The target is 5-hydroxyisourate hydrolase: MEYKKLSSFSLLCIASLMAFRLQVISAHLSKEMNSRPPLTTHVLDISSGVPAANMSVSLYQFTNGKWDLLKESITNTDGRCQDLTSRGSIPSGIYKLQFQTQQYFERRNTSSFFPFVEVVFNLNSQQEHYHVPLLLSPYGYSTYRGS

The starting minibinder is: SELEIQEAQIEVSIAALQAGIEQIEREKAKGKAGKKDQRKRLKYLRDNKEEIEEELREVQRRMQ

Backbone model:
Amino acid sequence: MEYKKLSSFSLLCIASLMAFRLQVISAHLSKEMNSRPPLTTHVLDISSGVPAANMSVSLYQFTNGKWDLLKESITNTDGRCQDLTSRGSIPSGIYKLQFQTQQYFERRNTSSFFPFVEVVFNLNSQQEHYHVPLLLSPYGYSTYRGS
Amino acid sequence: SELEIQEAQIEVSIAALQAGIEQIEREKAKGKAGKKDQRKRLKYLRDNKEEIEEELREVQRRMQ
């Protein structure tokens, strides 16, 4: 009886390569599942006591004296954008979020003061995460760097 | 100090949330909207205020 159609060393090598591949895949998936996006926002309609859902939000980077559009997004039912940045790091630099607040309040038949709201901030690529919430009312807003 | 400024900025945001809560409470006292809807709106704001208050406590711990 031929024991050695594949030698014991060959089977161990194949198993080790498969185990290594699975370990690399698992580590990559775990990293993607566990890492926070570099930049997040949350829009709260504090005058109404609801998330500001379905609001257009745009991300820009300031480069060579101009604002370059990086992403257009829409807040979800929680008032959050899930897709402002690609997964992984974002370069250091000056960025802004532009919130289409007047469009939001018009759909709610509410008069408002700001045609839109912009929040301009610095990002340092060495930081793992930035959170930039917008606490919004028709005639005022508040923001801060969250976590 | 930078931490003291950050503390104050978070406190401003907490105050904004509290003002929203108080406005909805005034509307409730006048009977303007359904009780279930107002309870849900108050819960949303109160839950978010608690979350921001925890961020404030973290800054305060770093100041010590």
């Amino acid at each position: 009886m031929e024991y050695k159609k594949l030698s014991s060393f060959s089977l161990l090598c194949i198993a080790s390569l498969m185990a290594f591949r699975l370990q690399v895949i698992s580590a990559h998936l775990s990293k993607e599942m566990n890492s926070r996006p570099p930049l997040t926002t949350h829009v709260l309609d504090i005058s109404s006591g609801v998330p500001a859902a379905n609001m257009s939000v745009s991300l820009y980077q300031f480069t060579n004296g101009k604002w370059d559009l990086l992403k257009e997004s829409i807040t979800n039912t929680d008032g959050r954008c899930q897709d402002l940045t690609s997964r992984g790091s974002i370069p250091s630099g000056i960025y802004k979020l532009q919130f289409q607040t007047q469009q939001y309040f018009e759909r709610r038949n509410t008069s408002s003061f700001f045609p839109f709201v912009e929040v301009v901030f610095n990002l340092n690529s060495q930081q793992e995460h930035y959170h930039v919430p917008l606490l919004l009312s028709p005639y005022g807003y508040s923001t801060y760097r969250g976590s | 100090s930078e931490l003291e400024i950050q503390e104050a900025q978070i406190e401003v945001s907490i105050a904004a949330l509290q003002a929203g809560i108080e406005q909805i409470e005034r509307e409730k006292a006048k009977g303007k909207a359904g009780k279930k809807d107002q309870r849900k709106r108050l819960k949303y704001l109160r839950d978010n205020k608690e979350e921001i208050e925890e961020e404030l406590r973290e800054v305060q711990r770093r100041m010590q």

All structures and binding outcomes here are computed, with each outcome judged from a predicted interface and none measured.

## Trial 1: L45V and E55Y

In the starting design, the first template, L45 packs against target I46 and G49, and E55 hydrogen-bonds to target Y144. Together, L45V and E55Y are predicted to weaken binding greatly. Y55 lies against target Y144, G146 and S147 and bonds to the R145 backbone, but V45 keeps only target G49. Valine may be too short to reach the hydrophobic target I46.

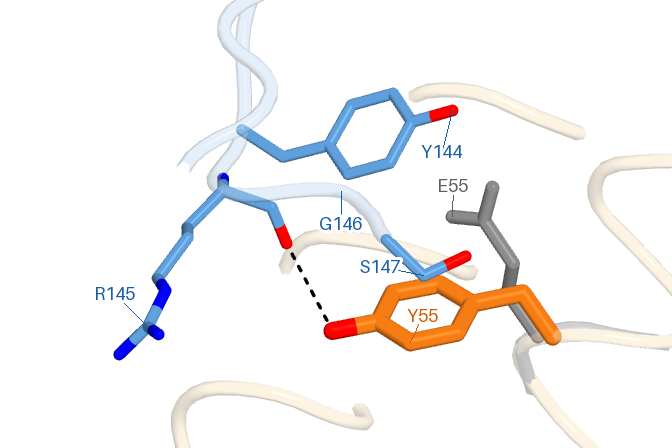
E55Y beside target Y144, R145, G146 and S147, with the old side chain gray, the new one orange and target residues blue. Here and below, any dashes link polar atoms that lie close in one sampled model; the text counts only contacts that most of the models share.

## Trial 2: A16H and L17R

A16H replaces a residue that grazes target I46 and S142, and L17R one that rests on target I46 and L135. The variant comes out far behind in the prediction. It has no reliable bound pose, so its contacts are unknown. Placing a charge against hydrophobic side chains is a plausible cost, as is crowding from histidine.

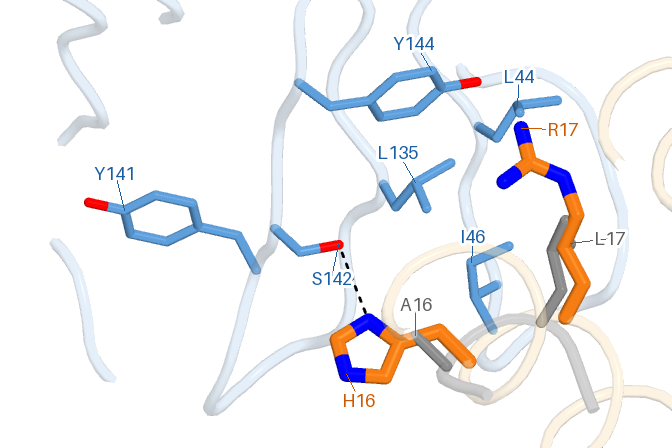
L17R and A16H near target I46, L135 and S142.

## Trial 3: I24P, R41E and E51D

Binder R41 lies against target S48 and G49 and hydrogen-bonds to the S48 backbone, while I24 skims target S47 to G49 and E51 brushes target R80. With I24P, R41E and E51D, predicted affinity decreases sharply. The model cannot place the binder with confidence. Glutamate cannot donate arginine's hydrogen bond, and proline may distort the first helix.

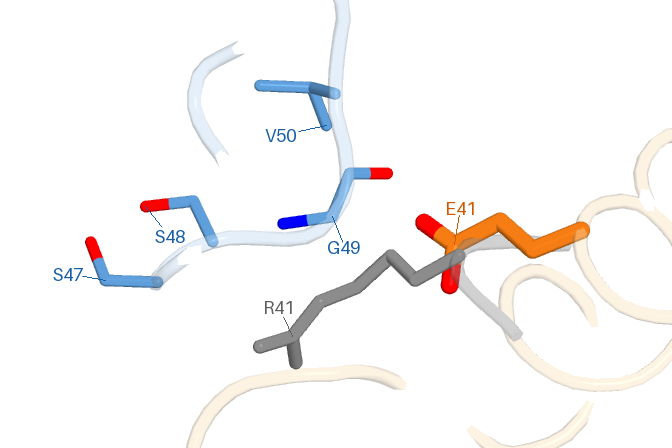
R41E, laid onto the template's pose, beside target S47 to V50.

## Trial 4: I10M, R41F and E51M

I10M changes a residue resting on target Y144, R41F the partner of the target S48 backbone, and E51M a loose neighbour of target R80. The combination is predicted to weaken binding severely. No dependable pose emerges. Phenylalanine offers bulk but no hydrogen-bond donor, which may matter, although either methionine could share the blame.

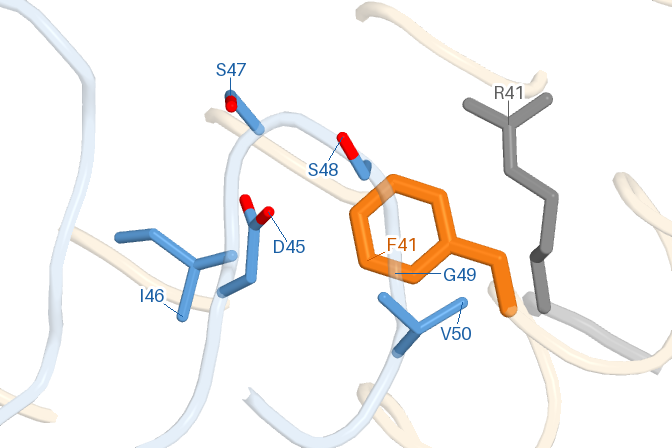
R41F, laid onto the template's pose, near target D45 to V50.

## Trial 5: I24N and R41G

I24N and R41G both alter residues facing target S48 and G49, where I24 touches lightly and R41 packs and bonds. Predicted affinity decreases steeply, and the binding position is again uncertain. Glycine removes the side chain altogether and tends to destabilize helices, so either effect could contribute.

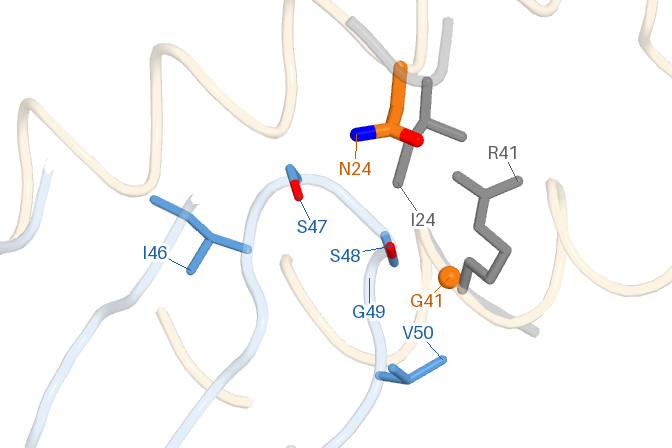
R41G and I24N facing target I46 to V50.

## Trial 6: I24Y and Y44E

Binder Y44 covers target L44, G49, V50 and P51 and hydrogen-bonds to target H42. Y44E is paired with I24Y, at the light contact with target S47 to G49. The pair falls far behind in the prediction, without a trustworthy pose. A charged glutamate is probably a poor cover for this largely nonpolar patch.

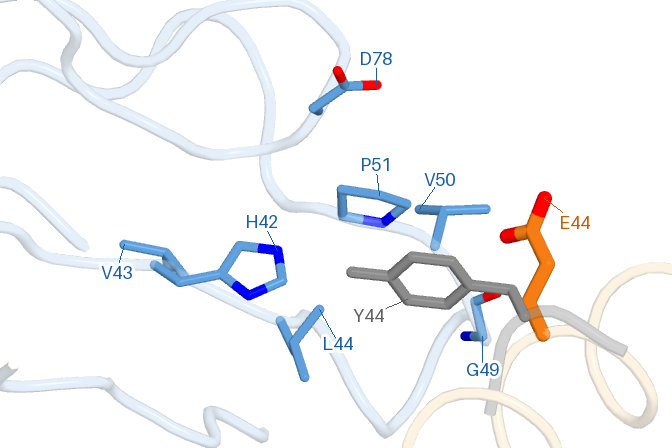
Y44E near target H42, L44, G49, V50 and P51.

## Trial 7: L17I and Y44W

L17I reshapes the residue on target I46 and L135, and Y44W enlarges the ring that covers target L44 and G49 to P51 and bonds to H42. These mutations are predicted to strengthen binding, and both enter the template.

W44 covers the same patch without the hydrogen bond, while I17 only grazes target L44, I46 and L135. Binder R41 gains contact with target V50, and E55 bonds to the target S147 backbone. A broader ring may suit the patch, but neither mutation is tested alone.

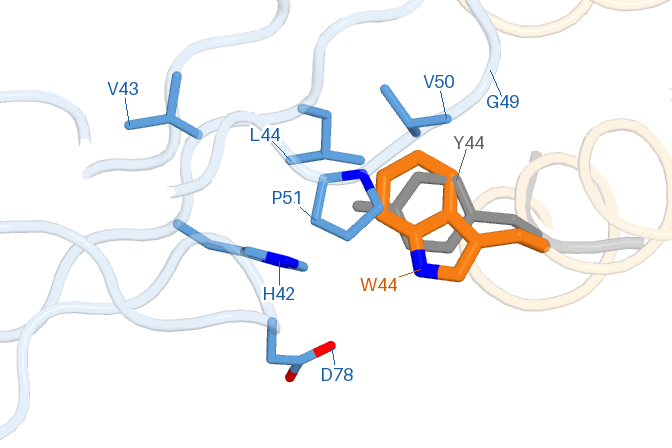
Y44W over target L44, G49, V50 and P51, with H42 nearby.

## Trial 8: I10F, Q23R and N48Q

Binder I10 packs on target Y144, N48 touches target L44, and Q23 has no lasting contact. With I10F, Q23R and N48Q, predicted affinity increases, and all three are carried forward.

F10 and Q48 keep the same partners, and R23 reaches the target S47 backbone with a new hydrogen bond. That bond may help offset those lost between binder S13 and target S142 and between binder E55 and target Y144, though the credit cannot be divided.

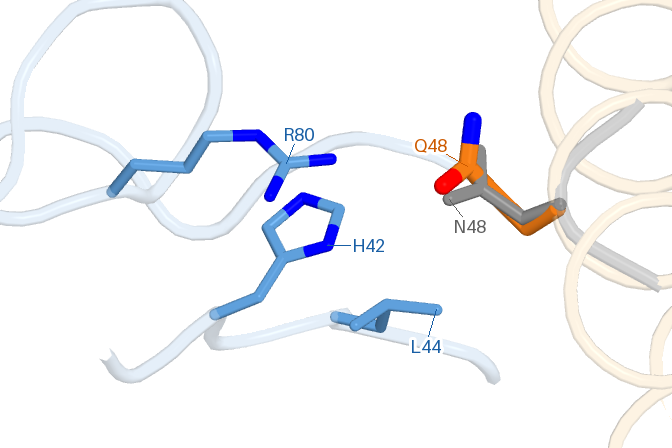
N48Q beside target H42, L44 and R80.

## Trial 9: R41T and L45T

In this template, R41 bonds to the target S48 backbone and packs on G49 and V50, while L45 rests on target G49. R41T with L45T comes out far behind in the prediction. T41 retains only target G49, and T45 bonds to that glycine's backbone. The new bond apparently cannot make up for the reach and packing of the longer side chains.

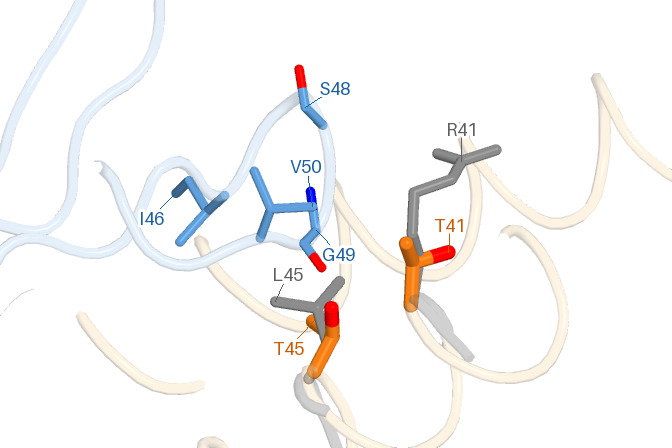
R41T and L45T beside target I46, S48, G49 and V50.

## Trial 10: R41H, W44I and E51Q

R41H and W44I change residues that together cover target L44 and S48 to P51, and E51Q changes one that now forms a salt bridge with target R80. A large decrease in predicted affinity follows, with no credible pose. Histidine has less reach, isoleucine less surface and glutamine no charge, so any of them could be responsible.

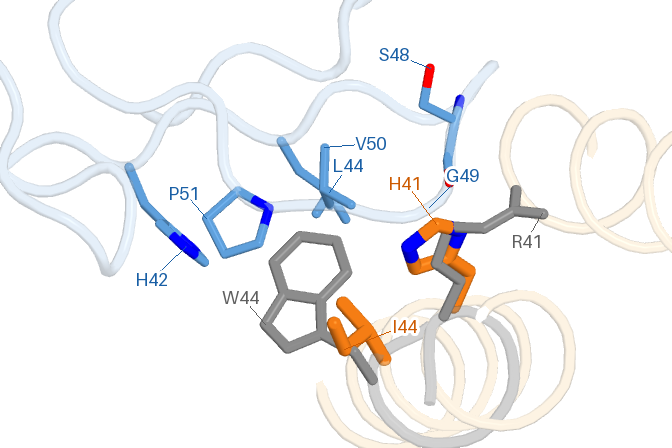
W44I and R41H near target L44 and S48 to P51.

## Trial 11: F10Y and E55D

F10Y adds a hydroxyl to the ring on target Y144, and E55D shortens the acid bonded to the backbone and side chain of target S147. Predicted affinity stays about the same, and the template is kept. Y10 still packs on target Y144 and D55 holds the S147 side chain, though binder I52 loses Y144. Both mutations preserve the basic chemistry, which may explain the tolerance.

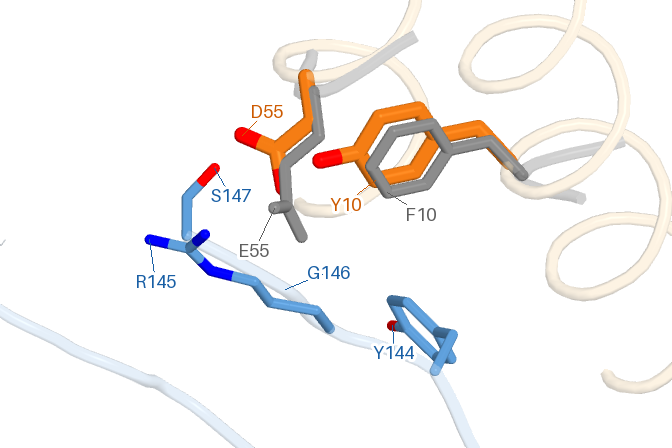
F10Y and E55D beside target Y144 to S147.

## Trial 12: S13Y, I24T and L45H

Binder S13 sits against target Y144, I24 skims target I46 to G49, and L45 rests on target G49. S13Y, I24T and L45H are predicted to weaken binding greatly. The pose is unresolved. Tyrosine may be too bulky for the space serine occupies, and the other mutations trade hydrophobic side chains for more polar ones.

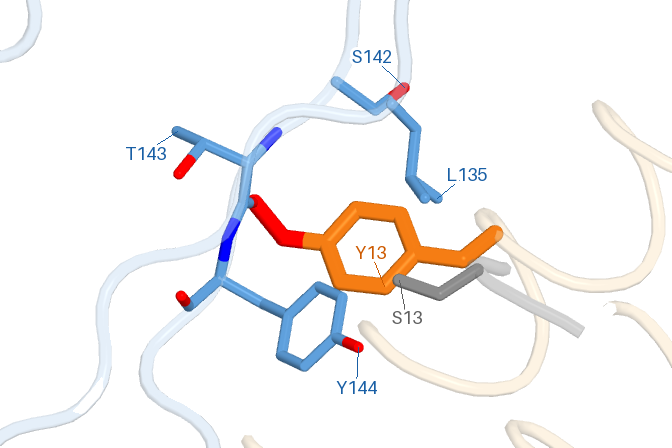
S13Y near target L135, S142, T143 and Y144.

## Trial 13: S13V and W44S

S13V alters the small residue against target Y144, and W44S the ring spanning target L44 and G49 to P51. The prediction puts this variant far behind and gives it no firm pose. Serine would leave much of the nonpolar patch uncovered, echoing the other variants without a ring here, although valine may also contribute.

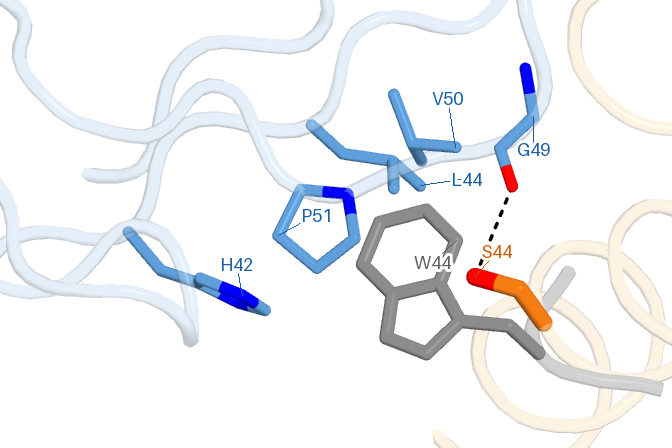
W44S facing target H42, L44, G49, V50 and P51.

## Trial 14: R41N, L45T and E55N

R41N and L45T shorten the residues flanking target G49, where R41 also holds target S48 and V50. E55N neutralizes the partner of target S147. Predicted affinity decreases heavily.

N41 keeps the bond to the target S48 backbone but loses V50, T45 hardly meets target G49, and N55 bonds only to the target S147 side chain. Preserving the S48 bond is not enough here, which suggests that the surrounding packing matters too.

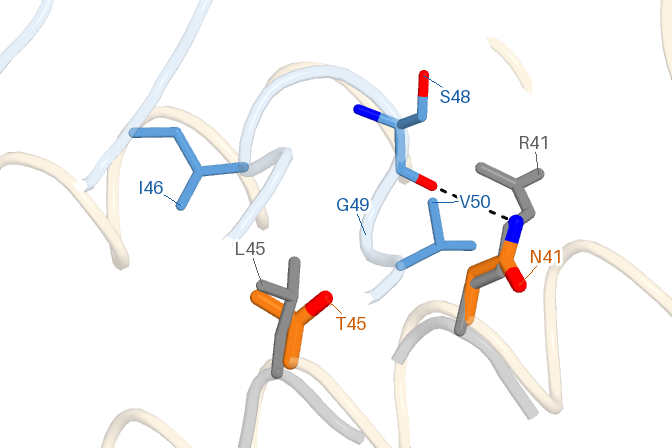
R41N and L45T near target I46, S48, G49 and V50.

## Trial 15: F10D, S13Q and E55D

Binder F10 and S13 both touch target Y144, and E55 bonds to target S147. F10D, S13Q and E55D come out behind in the prediction.

Q13 packs on target L135 and Y144, but D10 makes no stable contact and D55 only brushes target S147. Binder R23 also loses its bond to target S47, and binder I52 leaves target Y144. Since E55D was tolerated alongside F10Y, losing the ring at position 10 is a reasonable suspect.

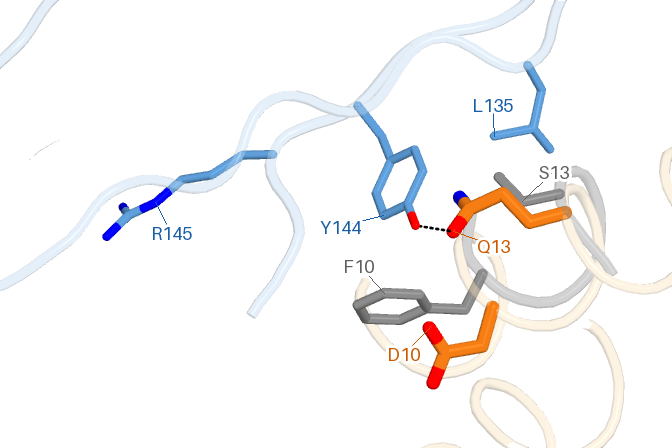
S13Q and F10D near target L135, Y144 and R145.

## Trial 16: F10I and S13N

F10I restores the starting residue and S13N enlarges the serine, both at contacts with target Y144. The pair comes out ahead in the prediction and becomes the new template.

I10 stays on target Y144, while N13 packs on L135 and Y144 and hydrogen-bonds to S142. Binder I17 settles onto target L135, and binder E55 shifts from target S147 to Y144. Asparagine seems to combine suitable size and polarity, though its effect cannot be separated from that of F10I.

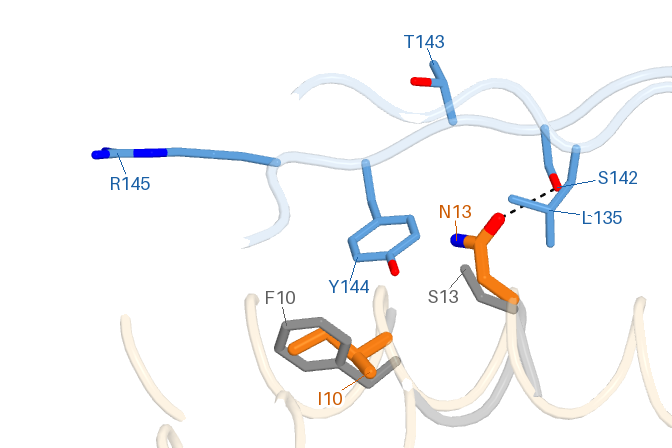
S13N and F10I beside target L135, S142 and Y144.

## Trial 17: I17M and L45Y

Binder I17 now packs on target L135, and L45 on target I46 and G49. I17M with L45Y is predicted to weaken binding substantially. Y45 keeps both partners and adds a bond to the target I46 backbone, but M17 loses target L135 and merely grazes L44. Binder I52 also leaves target Y144. The lost hydrophobic packing may outweigh the added bond.

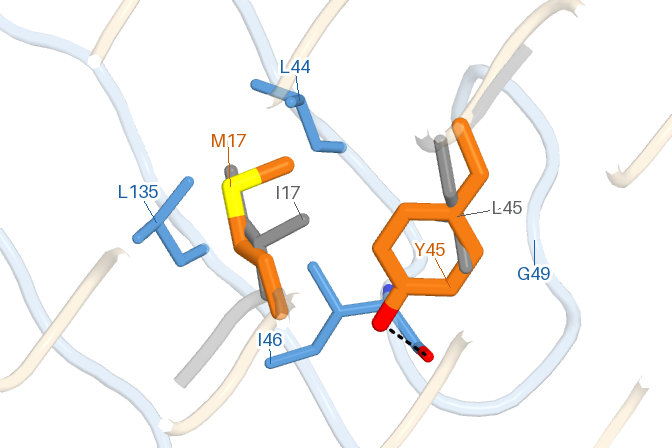
L45Y and I17M near target L44, I46, G49 and L135.

## Trial 18: N13K, R41E and E51Y

Binder N13 bonds to target S142, R41 to the target S48 backbone, and E51 pairs with target R80. With N13K, R41E and E51Y, predicted affinity decreases drastically, and no convincing pose remains. The set probably disrupts all of these polar links and puts a charge beside the hydrophobic target L135.

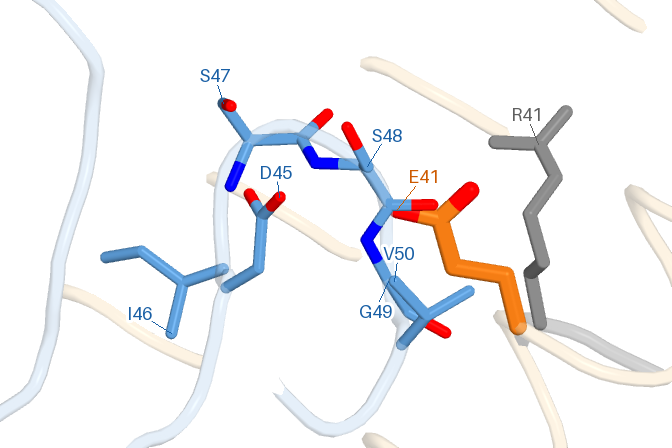
R41E, laid onto the template's pose, alongside target D45 to V50.

## Trial 19: Q9N and E55D

Q9N shortens a residue that brushes target Y144, and E55D one that bonds to Y144 and packs on it and G146. Predicted binding is essentially unchanged, so the template stands.

N9 has no steady partner, while D55 keeps the old contacts and adds bonds to target S147. Binder N13 gains the target T143 backbone, and I52 replaces I17 on target L135. The extra hydrogen bonds bring no evident advantage.

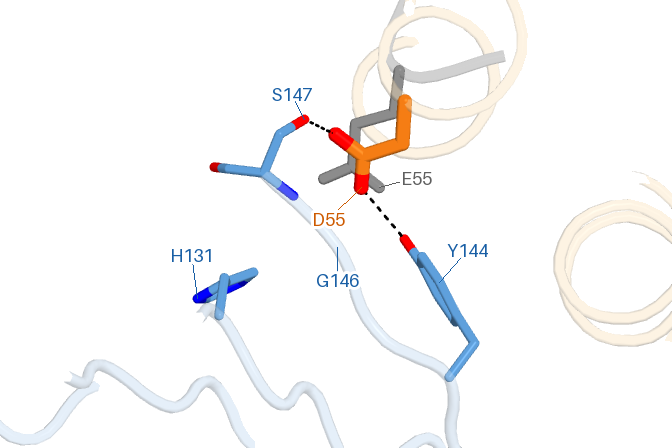
E55D near target H131, Y144, G146 and S147.

## What the target wants

The best design is the template from trial 16: SELEIQEAQIEVNIAAIQAGIERIEREKAKGKAGKKDQRKRLKWLRDQKEEIEEELREVQRRMQ

It carries S13N, L17I, Q23R, Y44W and N48Q, has a confidently modelled interface, and comes out far ahead of the start in the prediction.

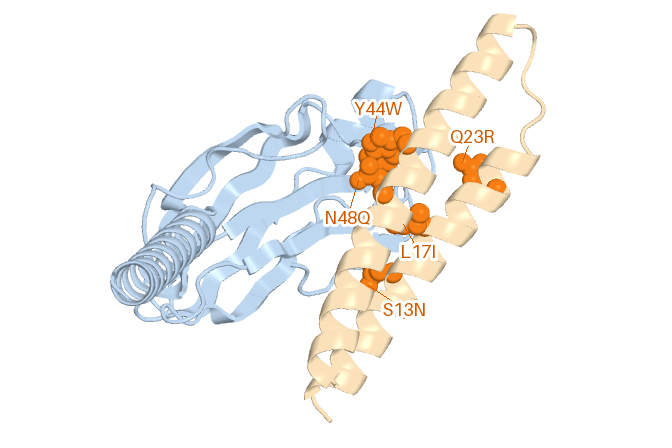
The final complex, with the target pale blue, the binder pale orange and side chains that differ from the start as orange spheres.

Around target L44 to P51, the predictions favor a large aromatic at binder position 44, with tryptophan in the best design. They favor arginine at 41, which both packs and bonds to the target S48 backbone, and leucine at 45 against target I46 and G49. Every variant that replaces R41 or L45, or removes the ring at 44, falls far behind, though always with other mutations present. Binder R23 adds a bond to the target S47 backbone, and Q48 rests on target L44.

Around target L135 and Y144, the predictions favor isoleucine or an aromatic at binder position 10, a compact polar residue such as asparagine at 13, and branched hydrophobic residues at 17 and 52. Either acid is tolerated at 55. Binder E51, paired with target R80, and the lightly touching I24 also seem worth keeping, since no variant changing them comes out ahead.

The predictions argue against charges on the nonpolar patches, bulky side chains at 13, proline or glycine within the helices, and giving up packing to gain a hydrogen bond.